The site on ribosome hibernation promoting factor from Mailhella poses a problem of mixed charge: one helical stretch is basic, another is acidic, and both carry aromatic side chains. The binder, a nanobody, has to complement both. All structures and binding outcomes here are computed predictions, not experimental measurements.

Target: MQIEVVFRNLTPSDPLKNYALKRFQKIDRMVGDEEAKLLVTLSMESNRPKVDLLLTGQDVNFAASERNDDMYAAIDLCNDRIGQQLRKASERRSQINRDTMVNALGEADE

Starting nanobody: QVQLQESGGGLVQPGGSLRLSCTASESINSLRYVGWYRQISGKERELVARIYLRSNSLDYSDSVKGRFTITRDNTKNTVYLQMNSLKRGDTAVYYCNALYEEGDDLDDIWGQGTQVTVSS

The two are predicted to dock like this:
Amino acid sequence: MQIEVVFRNLTPSDPLKNYALKRFQKIDRMVGDEEAKLLVTLSMESNRPKVDLLLTGQDVNFAASERNDDMYAAIDLCNDRIGQQLRKASERRSQINRDTMVNALGEADE
Amino acid sequence: QVQLQESGGGLVQPGGSLRLSCTASESINSLRYVGWYRQISGKERELVARIYLRSNSLDYSDSVKGRFTITRDNTKNTVYLQMNSLKRGDTAVYYCNALYEEGDDLDDIWGQGTQVTVSS
């Protein structure tokens, strides 16, 4: 998986970029697509930190967005949200073969 | 390896209070944050509260704002969750979670969980 970090409406920061790269590298194990791309956009919106994720690949298309007063916190919250989406998608794939009448549910923990 | 130990769960009536504790096996200086997630039966684990130990920044889920308070005691390597005005919908297993930083690695560390039951 390729990870790209982009800064919008704020001065680029190597500490923030490195933190985002380090935080999101663990998602690679969940995606399983070497051709997938994660776009991480760090921005200020309405005077508040915002982090947007776009994960794209052959069978992968997820987005997450979080705002927080602390940019590091917004990164961590986005990691939680994209991880949750990836777990849900994996569970739905396994379930589709058996029953389409029971769908769109949350999952038990691993 | 840092280990987390939760305590303070139990049975309480609606409107009651409980205080959860999460103690780290080593100094919390290596942790970026400590917080609580909860898992309501049949649902995914969700964030409840988190404290960033270096900045003291706090995050609360909307469902607990004004009722729950997260605090810390560095001398005991412990983070507390004071839960007030408890509702039946707060019934869940509560997990302590921390983000451990060592060199270039960031790892989520999880406790074993403590049951909170709000019932009359």

Numbering is sequential along each chain, not by an antibody scheme. Initially, CDR3 faces the target's Y19, K22, R23 and K26, while CDR2 faces its N68, A73, D76 and D80.

## Step 1: L106Y

Owing to L106Y, the predicted complex strengthens. This CDR3 leucine packs against target Y19, K22 and R23; tyrosine keeps Y19 and K22, and binder L99 now reaches Y19 too. The broad ring may suit these surfaces well enough to offset losses elsewhere, including the salt bridge from binder E101 to target K22. The variant becomes the running best.

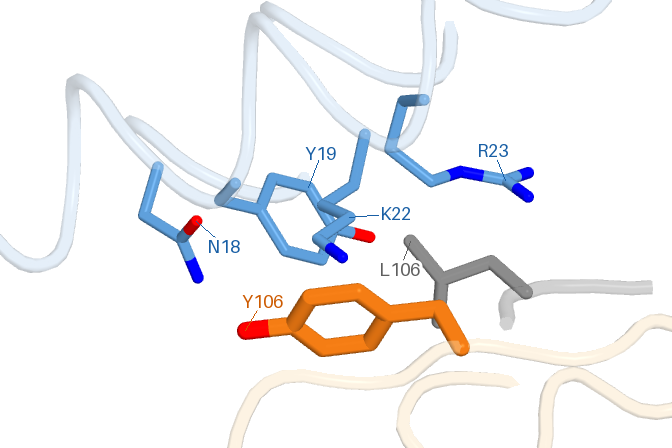
L106Y near target N18, Y19, K22 and R23, with the old side chain gray, the new one orange and target residues blue. Dashes in these pictures mark polar contacts in a single prediction; the text follows the consensus of the predictions, so the two can differ.

## Step 2: R32Y+S55R+Y106K+D108A

Status of R32Y+S55R+Y106K+D108A: predicted affinity falls far below the running best. No reliable pose emerges. The replaced residues contact target Y19 and Y72 (R32), D70 (S55), Y19 and K22 (Y106), and R23 (D108). Adding positive charge and removing an acid beside the basic helix could both hurt, but their effects are inseparable.

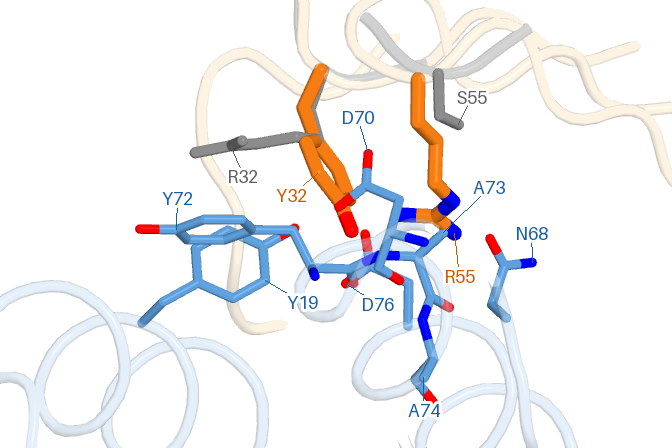
S55R and R32Y laid onto the earlier pose, near target Y19, D70 and Y72.

## Step 3: D104N

Against the target, D104N makes for a worse predicted binder. The CDR3 aspartate rests against target N18, which asparagine only grazes, and binder L99 loses target R23. Negative charge may help position this loop along the basic helix.

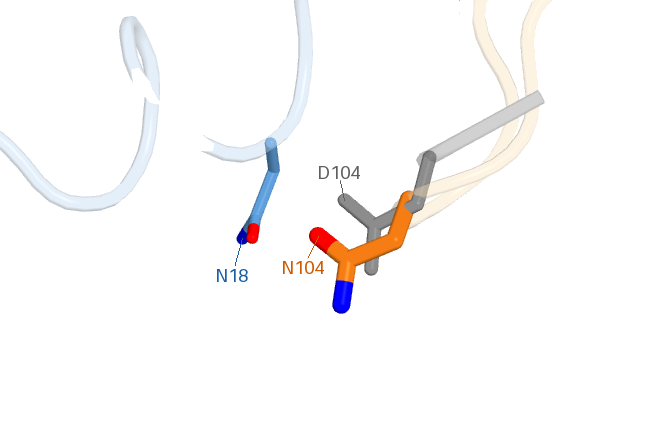
D104N beside target N18.

## Step 4: L53M

The model suggests that L53M leaves affinity about where it was. Neither side chain holds a lasting target contact from this CDR2 position. Contacts gained elsewhere, with target R87 and N18, bring no clear benefit, and leucine stays.

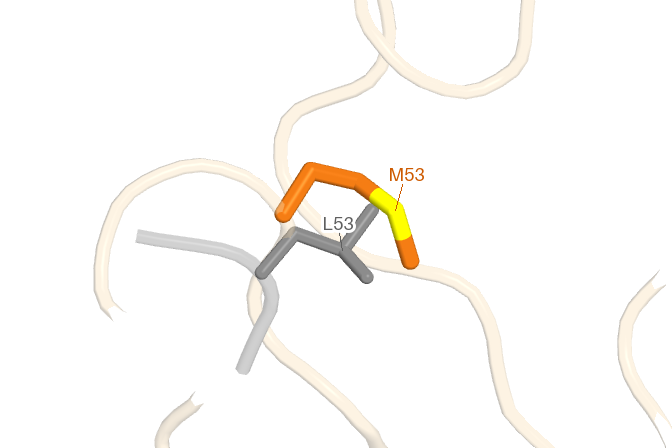
L53M, with no target residue close enough to draw.

## Step 5: Y52F+S55D+D59M+Y106N

With Y52F+S55D+D59M+Y106N, the modelled complex weakens sharply. Its geometry becomes uncertain. Beforehand, Y52 packs against target A73 and D76, S55 hydrogen-bonds to D70, D59 touches L77, and Y106 covers Y19 and K22. An acid facing D70 and the loss of the ring at 106 are plausible liabilities, though neither is isolated.

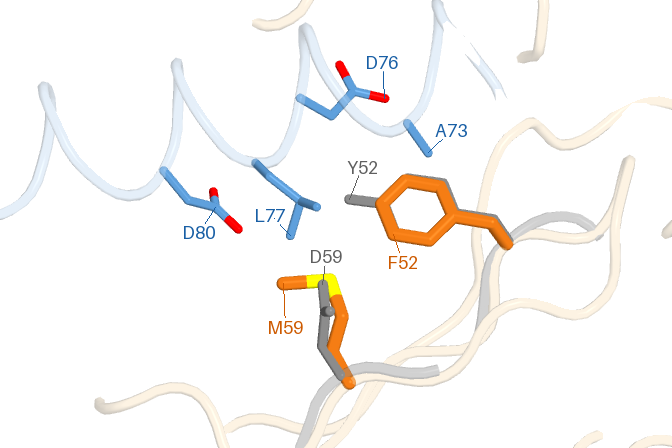
Y52F and D59M laid onto the earlier pose, near target A73, D76, L77 and D80.

## Step 6: R50L

Status of R50L: computed affinity is greatly diminished. The CDR2 arginine forms a salt bridge with target D80; with leucine, the model cannot place the binder confidently. A hydrocarbon side chain probably leaves that carboxylate without a partner.

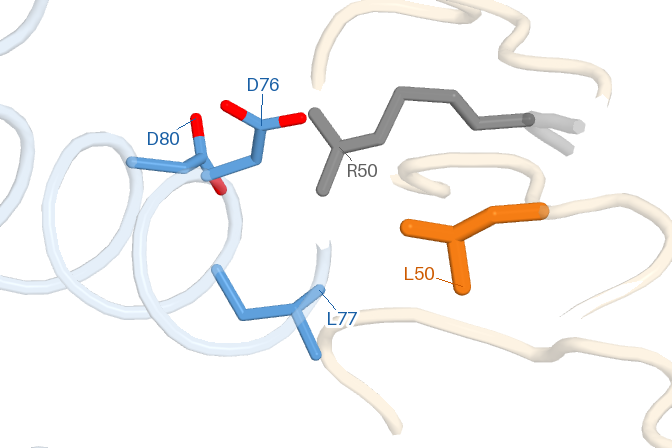
R50L near target D76, L77 and D80.

## Step 7: V34M+R54V+E102R+Y106L

V34M+R54V+E102R+Y106L makes for a worse binder in the prediction. Positions 34, 54 and 102 make no persistent target contact before or after. Leucine at 106 again touches target Y19, K22 and R23, and salt bridges return from binder E101 to K22 and D107 to K26. These gains do not compensate, and the lost ring is only one possible cause.

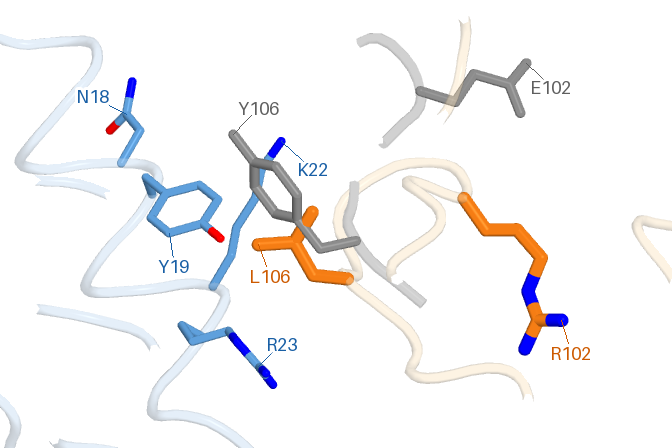
Y106L and E102R near target N18, Y19, K22 and R23.

## Step 8: L99M

The model suggests that L99M leaves affinity lower than before. This CDR3 leucine lies against target Y19 and R23, whereas methionine yields no dependable pose. Both are hydrophobic, so leucine's compact, branched shape may be what matters.

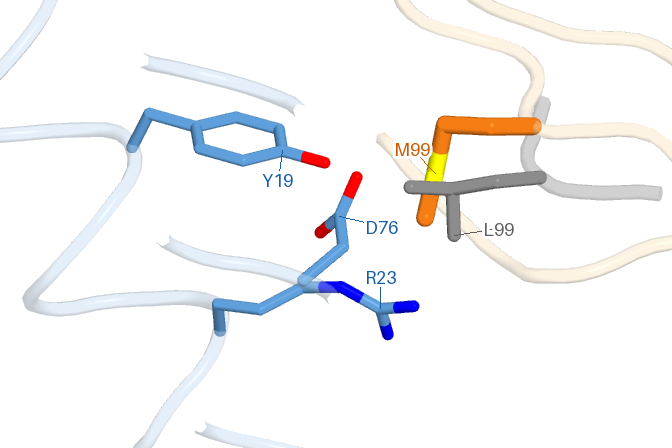
L99M near target Y19, R23 and D76.

## Step 9: Y33W

Owing to Y33W, the predicted complex weakens. The CDR1 tyrosine hydrogen-bonds to target R23, while the tryptophan variant's placement is uncertain. The bulkier indole may fit poorly between target R23 and D76.

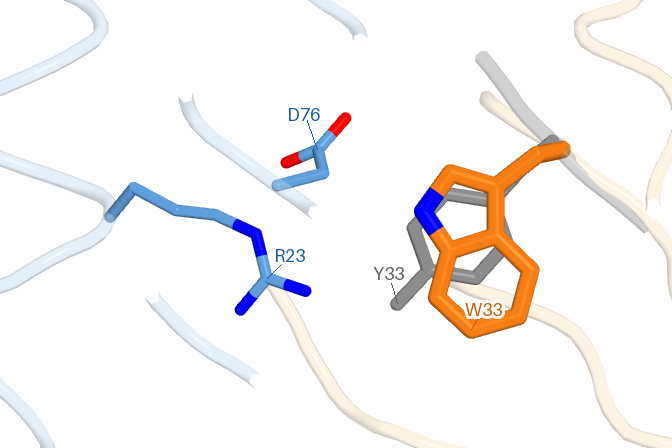
Y33W near target R23 and D76.

## Step 10: D108I

Status of D108I: predicted affinity drops steeply. The CDR3 aspartate pairs with target R23, and isoleucine cannot supply that salt bridge. No trustworthy pose remains, suggesting that the pairing helps anchor the loop.

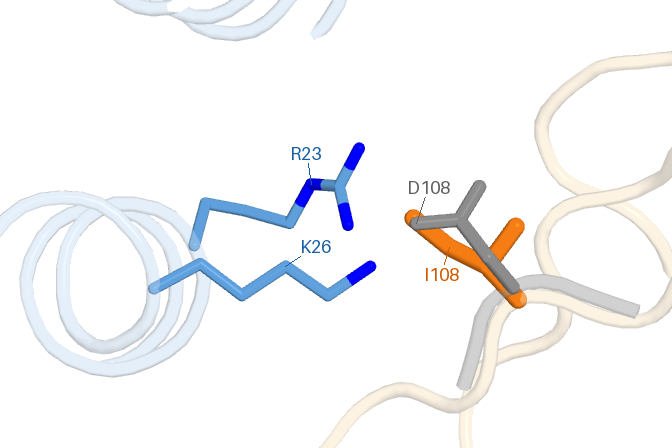
D108I laid onto the earlier pose, near target R23 and K26.

## Step 11: D105E

Against the target, D105E makes for a better predicted binder. Both acids form a salt bridge from CDR3 to target K22, and glutamate's extra methylene may allow a more relaxed geometry. Framework E44 also gains a salt bridge with target R87. The substitution is carried forward.

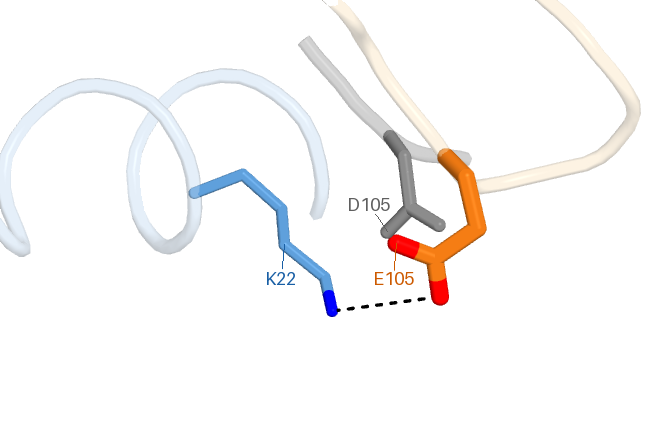
D105E beside target K22.

## Step 12: L58I

The model suggests that L58I leaves affinity higher than before. Neither isomer consistently touches the target from this CDR2 position. Binder D104 gains a hydrogen bond to target N18, but the contacts do not explain how. Isoleucine joins the running best.

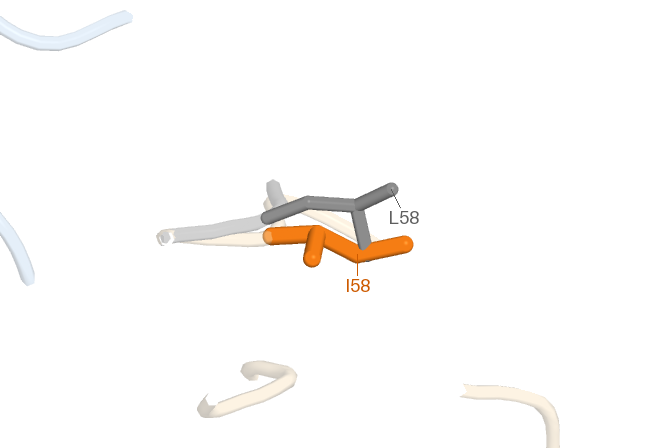
L58I, with no target residue close enough to draw.

## Step 13: Y106E

With Y106E, the modelled complex weakens. Glutamate still packs against target K22 and adds a backbone hydrogen bond to R23, but gives up Y19. Binder D107 gains a salt bridge with K26, while E105 loses its own with K22 and D104 its hydrogen bond to N18. Complementary charge apparently cannot replace aromatic packing here.

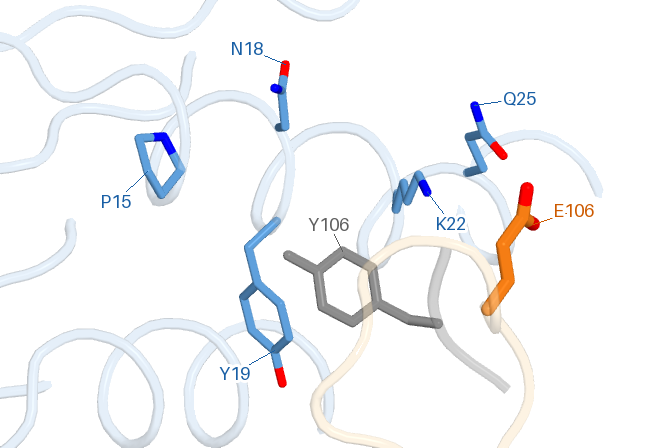
Y106E near target N18, Y19 and K22.

## Step 14: R50I

Status of R50I: computed affinity falls far below the running best. Isoleucine removes the charge that pairs with target D80, and the pose is unresolved. The parallel with leucine points to a need for the salt bridge, whatever the hydrophobic replacement's branching.

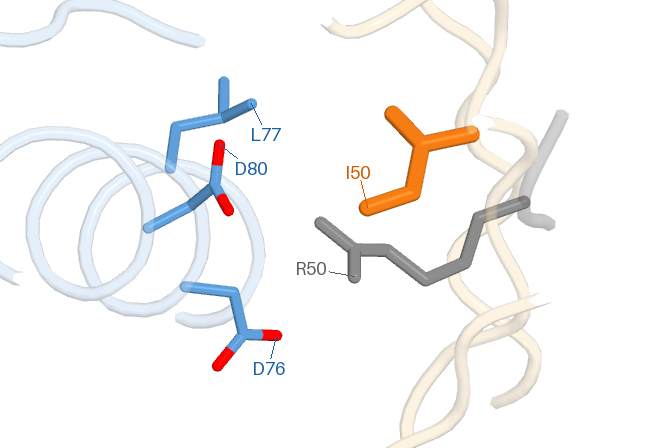
R50I near target D76, L77 and D80.

## Step 15: Y106L

Y106L on its own makes for a much worse predicted binder. Leucine keeps target Y19 and K22 and adds R23, yet the pose shifts. Binder Y33 gains target D76, while Y52 loses Y72, S57 loses N68 and D104 loses its hydrogen bond to N18. The ring at 106 may help orient the whole nanobody.

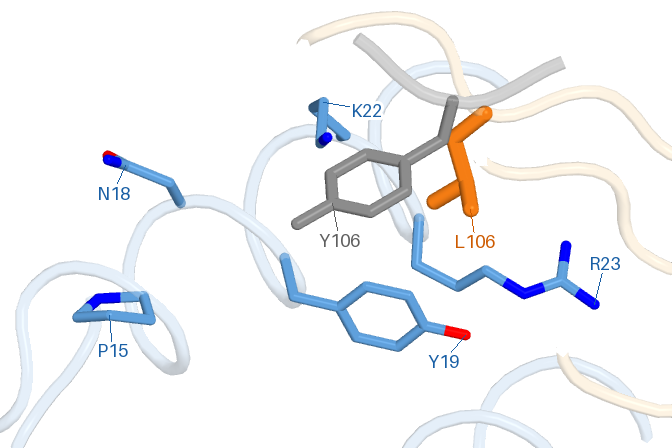
Y106L near target Y19, K22 and R23.

## Step 16: Y52H

The model suggests that Y52H leaves affinity far lower than before. Histidine preserves this CDR2 residue's packing against target A73 and hydrogen bond to D76, but trades packing on Y72 for D76. Despite gains by binder Y33 and Y37, CDR3 loses contacts with target N18, Y19 and K22. The smaller ring may seat the binder less well.

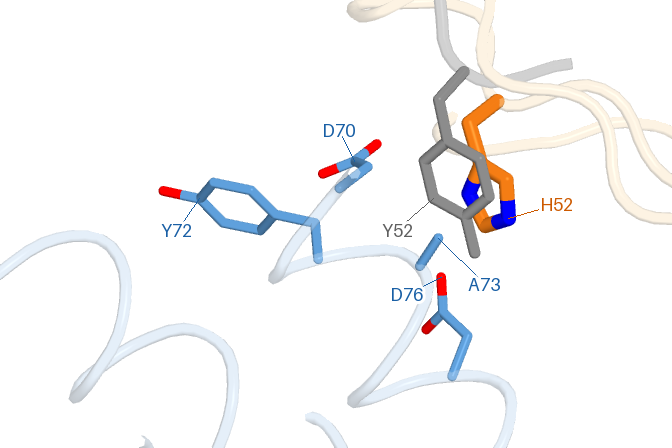
Y52H near target Y72, A73 and D76.

## Step 17: I28L+R54G+D104G+D108E

Owing to I28L+R54G+D104G+D108E, the predicted complex weakens markedly. No convincing pose is found. I28 and R54 have no regular target partners, whereas D104 hydrogen-bonds to target N18 and D108 pairs with R23. The glycines could loosen the loops, or the longer acid could misalign its salt bridge; this step cannot distinguish them.

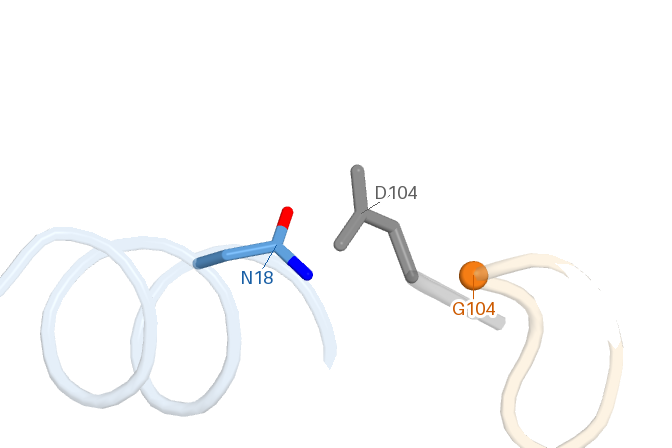
D104G laid onto the earlier pose, beside target N18.

## Step 18: Y33F+N56G+S57V+Y100L

Status of Y33F+N56G+S57V+Y100L: predicted affinity improves over the running best. At 33, packing against target R23 replaces a hydrogen bond to it. At 57 in CDR2, valine gives up serine's hydrogen bond to target N68 and extends its packing from D70 to D69. Positions 56 and 100 remain without steady contacts, and binder D104 loses a hydrogen bond to target N18. Better packing may outweigh these losses, but the credit belongs to the set, which is kept.

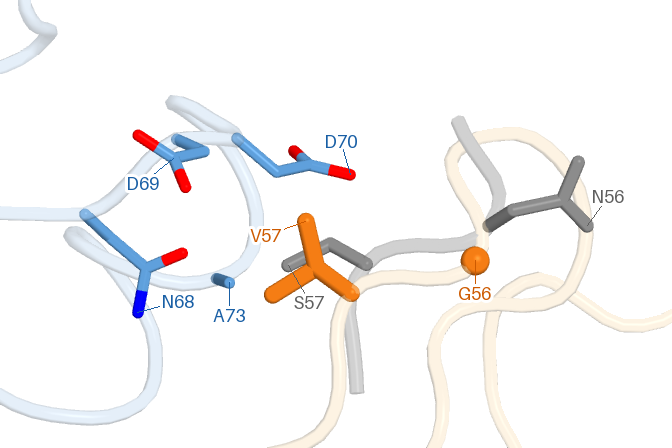
S57V and N56G near target N68, D69, D70 and A73.

## The resulting design

The best design carries Y33F+N56G+S57V+L58I+Y100L+D105E+L106Y. It is predicted to bind far better than the start, with moderate confidence in the modelled interface.

Final nanobody: QVQLQESGGGLVQPGGSLRLSCTASESINSLRFVGWYRQISGKERELVARIYLRSGVIDYSDSVKGRFTITRDNTKNTVYLQMNSLKRGDTAVYYCNALLEEGDEYDDIWGQGTQVTVSS

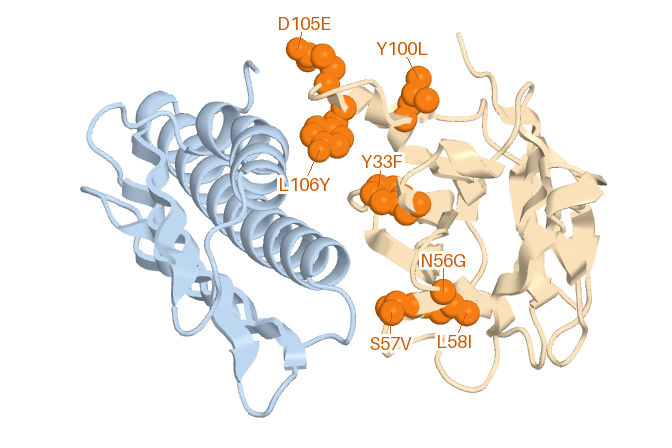
The final complex, with the target pale blue, the binder pale orange and side chains that differ from the start as orange spheres.

## What the predictions favor

On the target's basic helix, the predictions favor acids around a hydrophobic patch. Binder E105 pairs with K22, D108 pairs with R23, and D104 lies beside N18. Tyrosine at 106 covers Y19 and K22, and leucine at 99 packs against Y19 and R23. Position 33, also facing R23, accommodates tyrosine or phenylalanine.

On the acidic side, they favor arginine at binder position 50 for target D80, and tyrosine at 52 to cover Y72 and A73 while hydrogen-bonding to D76. S55 and V57 meet the target loop around D70, though neither is tested alone.

The predictions disfavor hydrophobic replacements at 50 and 108, leucine or glutamate at 106, histidine at 52, tryptophan at 33, methionine at 99 and asparagine at 104. At this site, keeping a residue's general chemistry is often insufficient, and side-chain shape appears to matter alongside charge.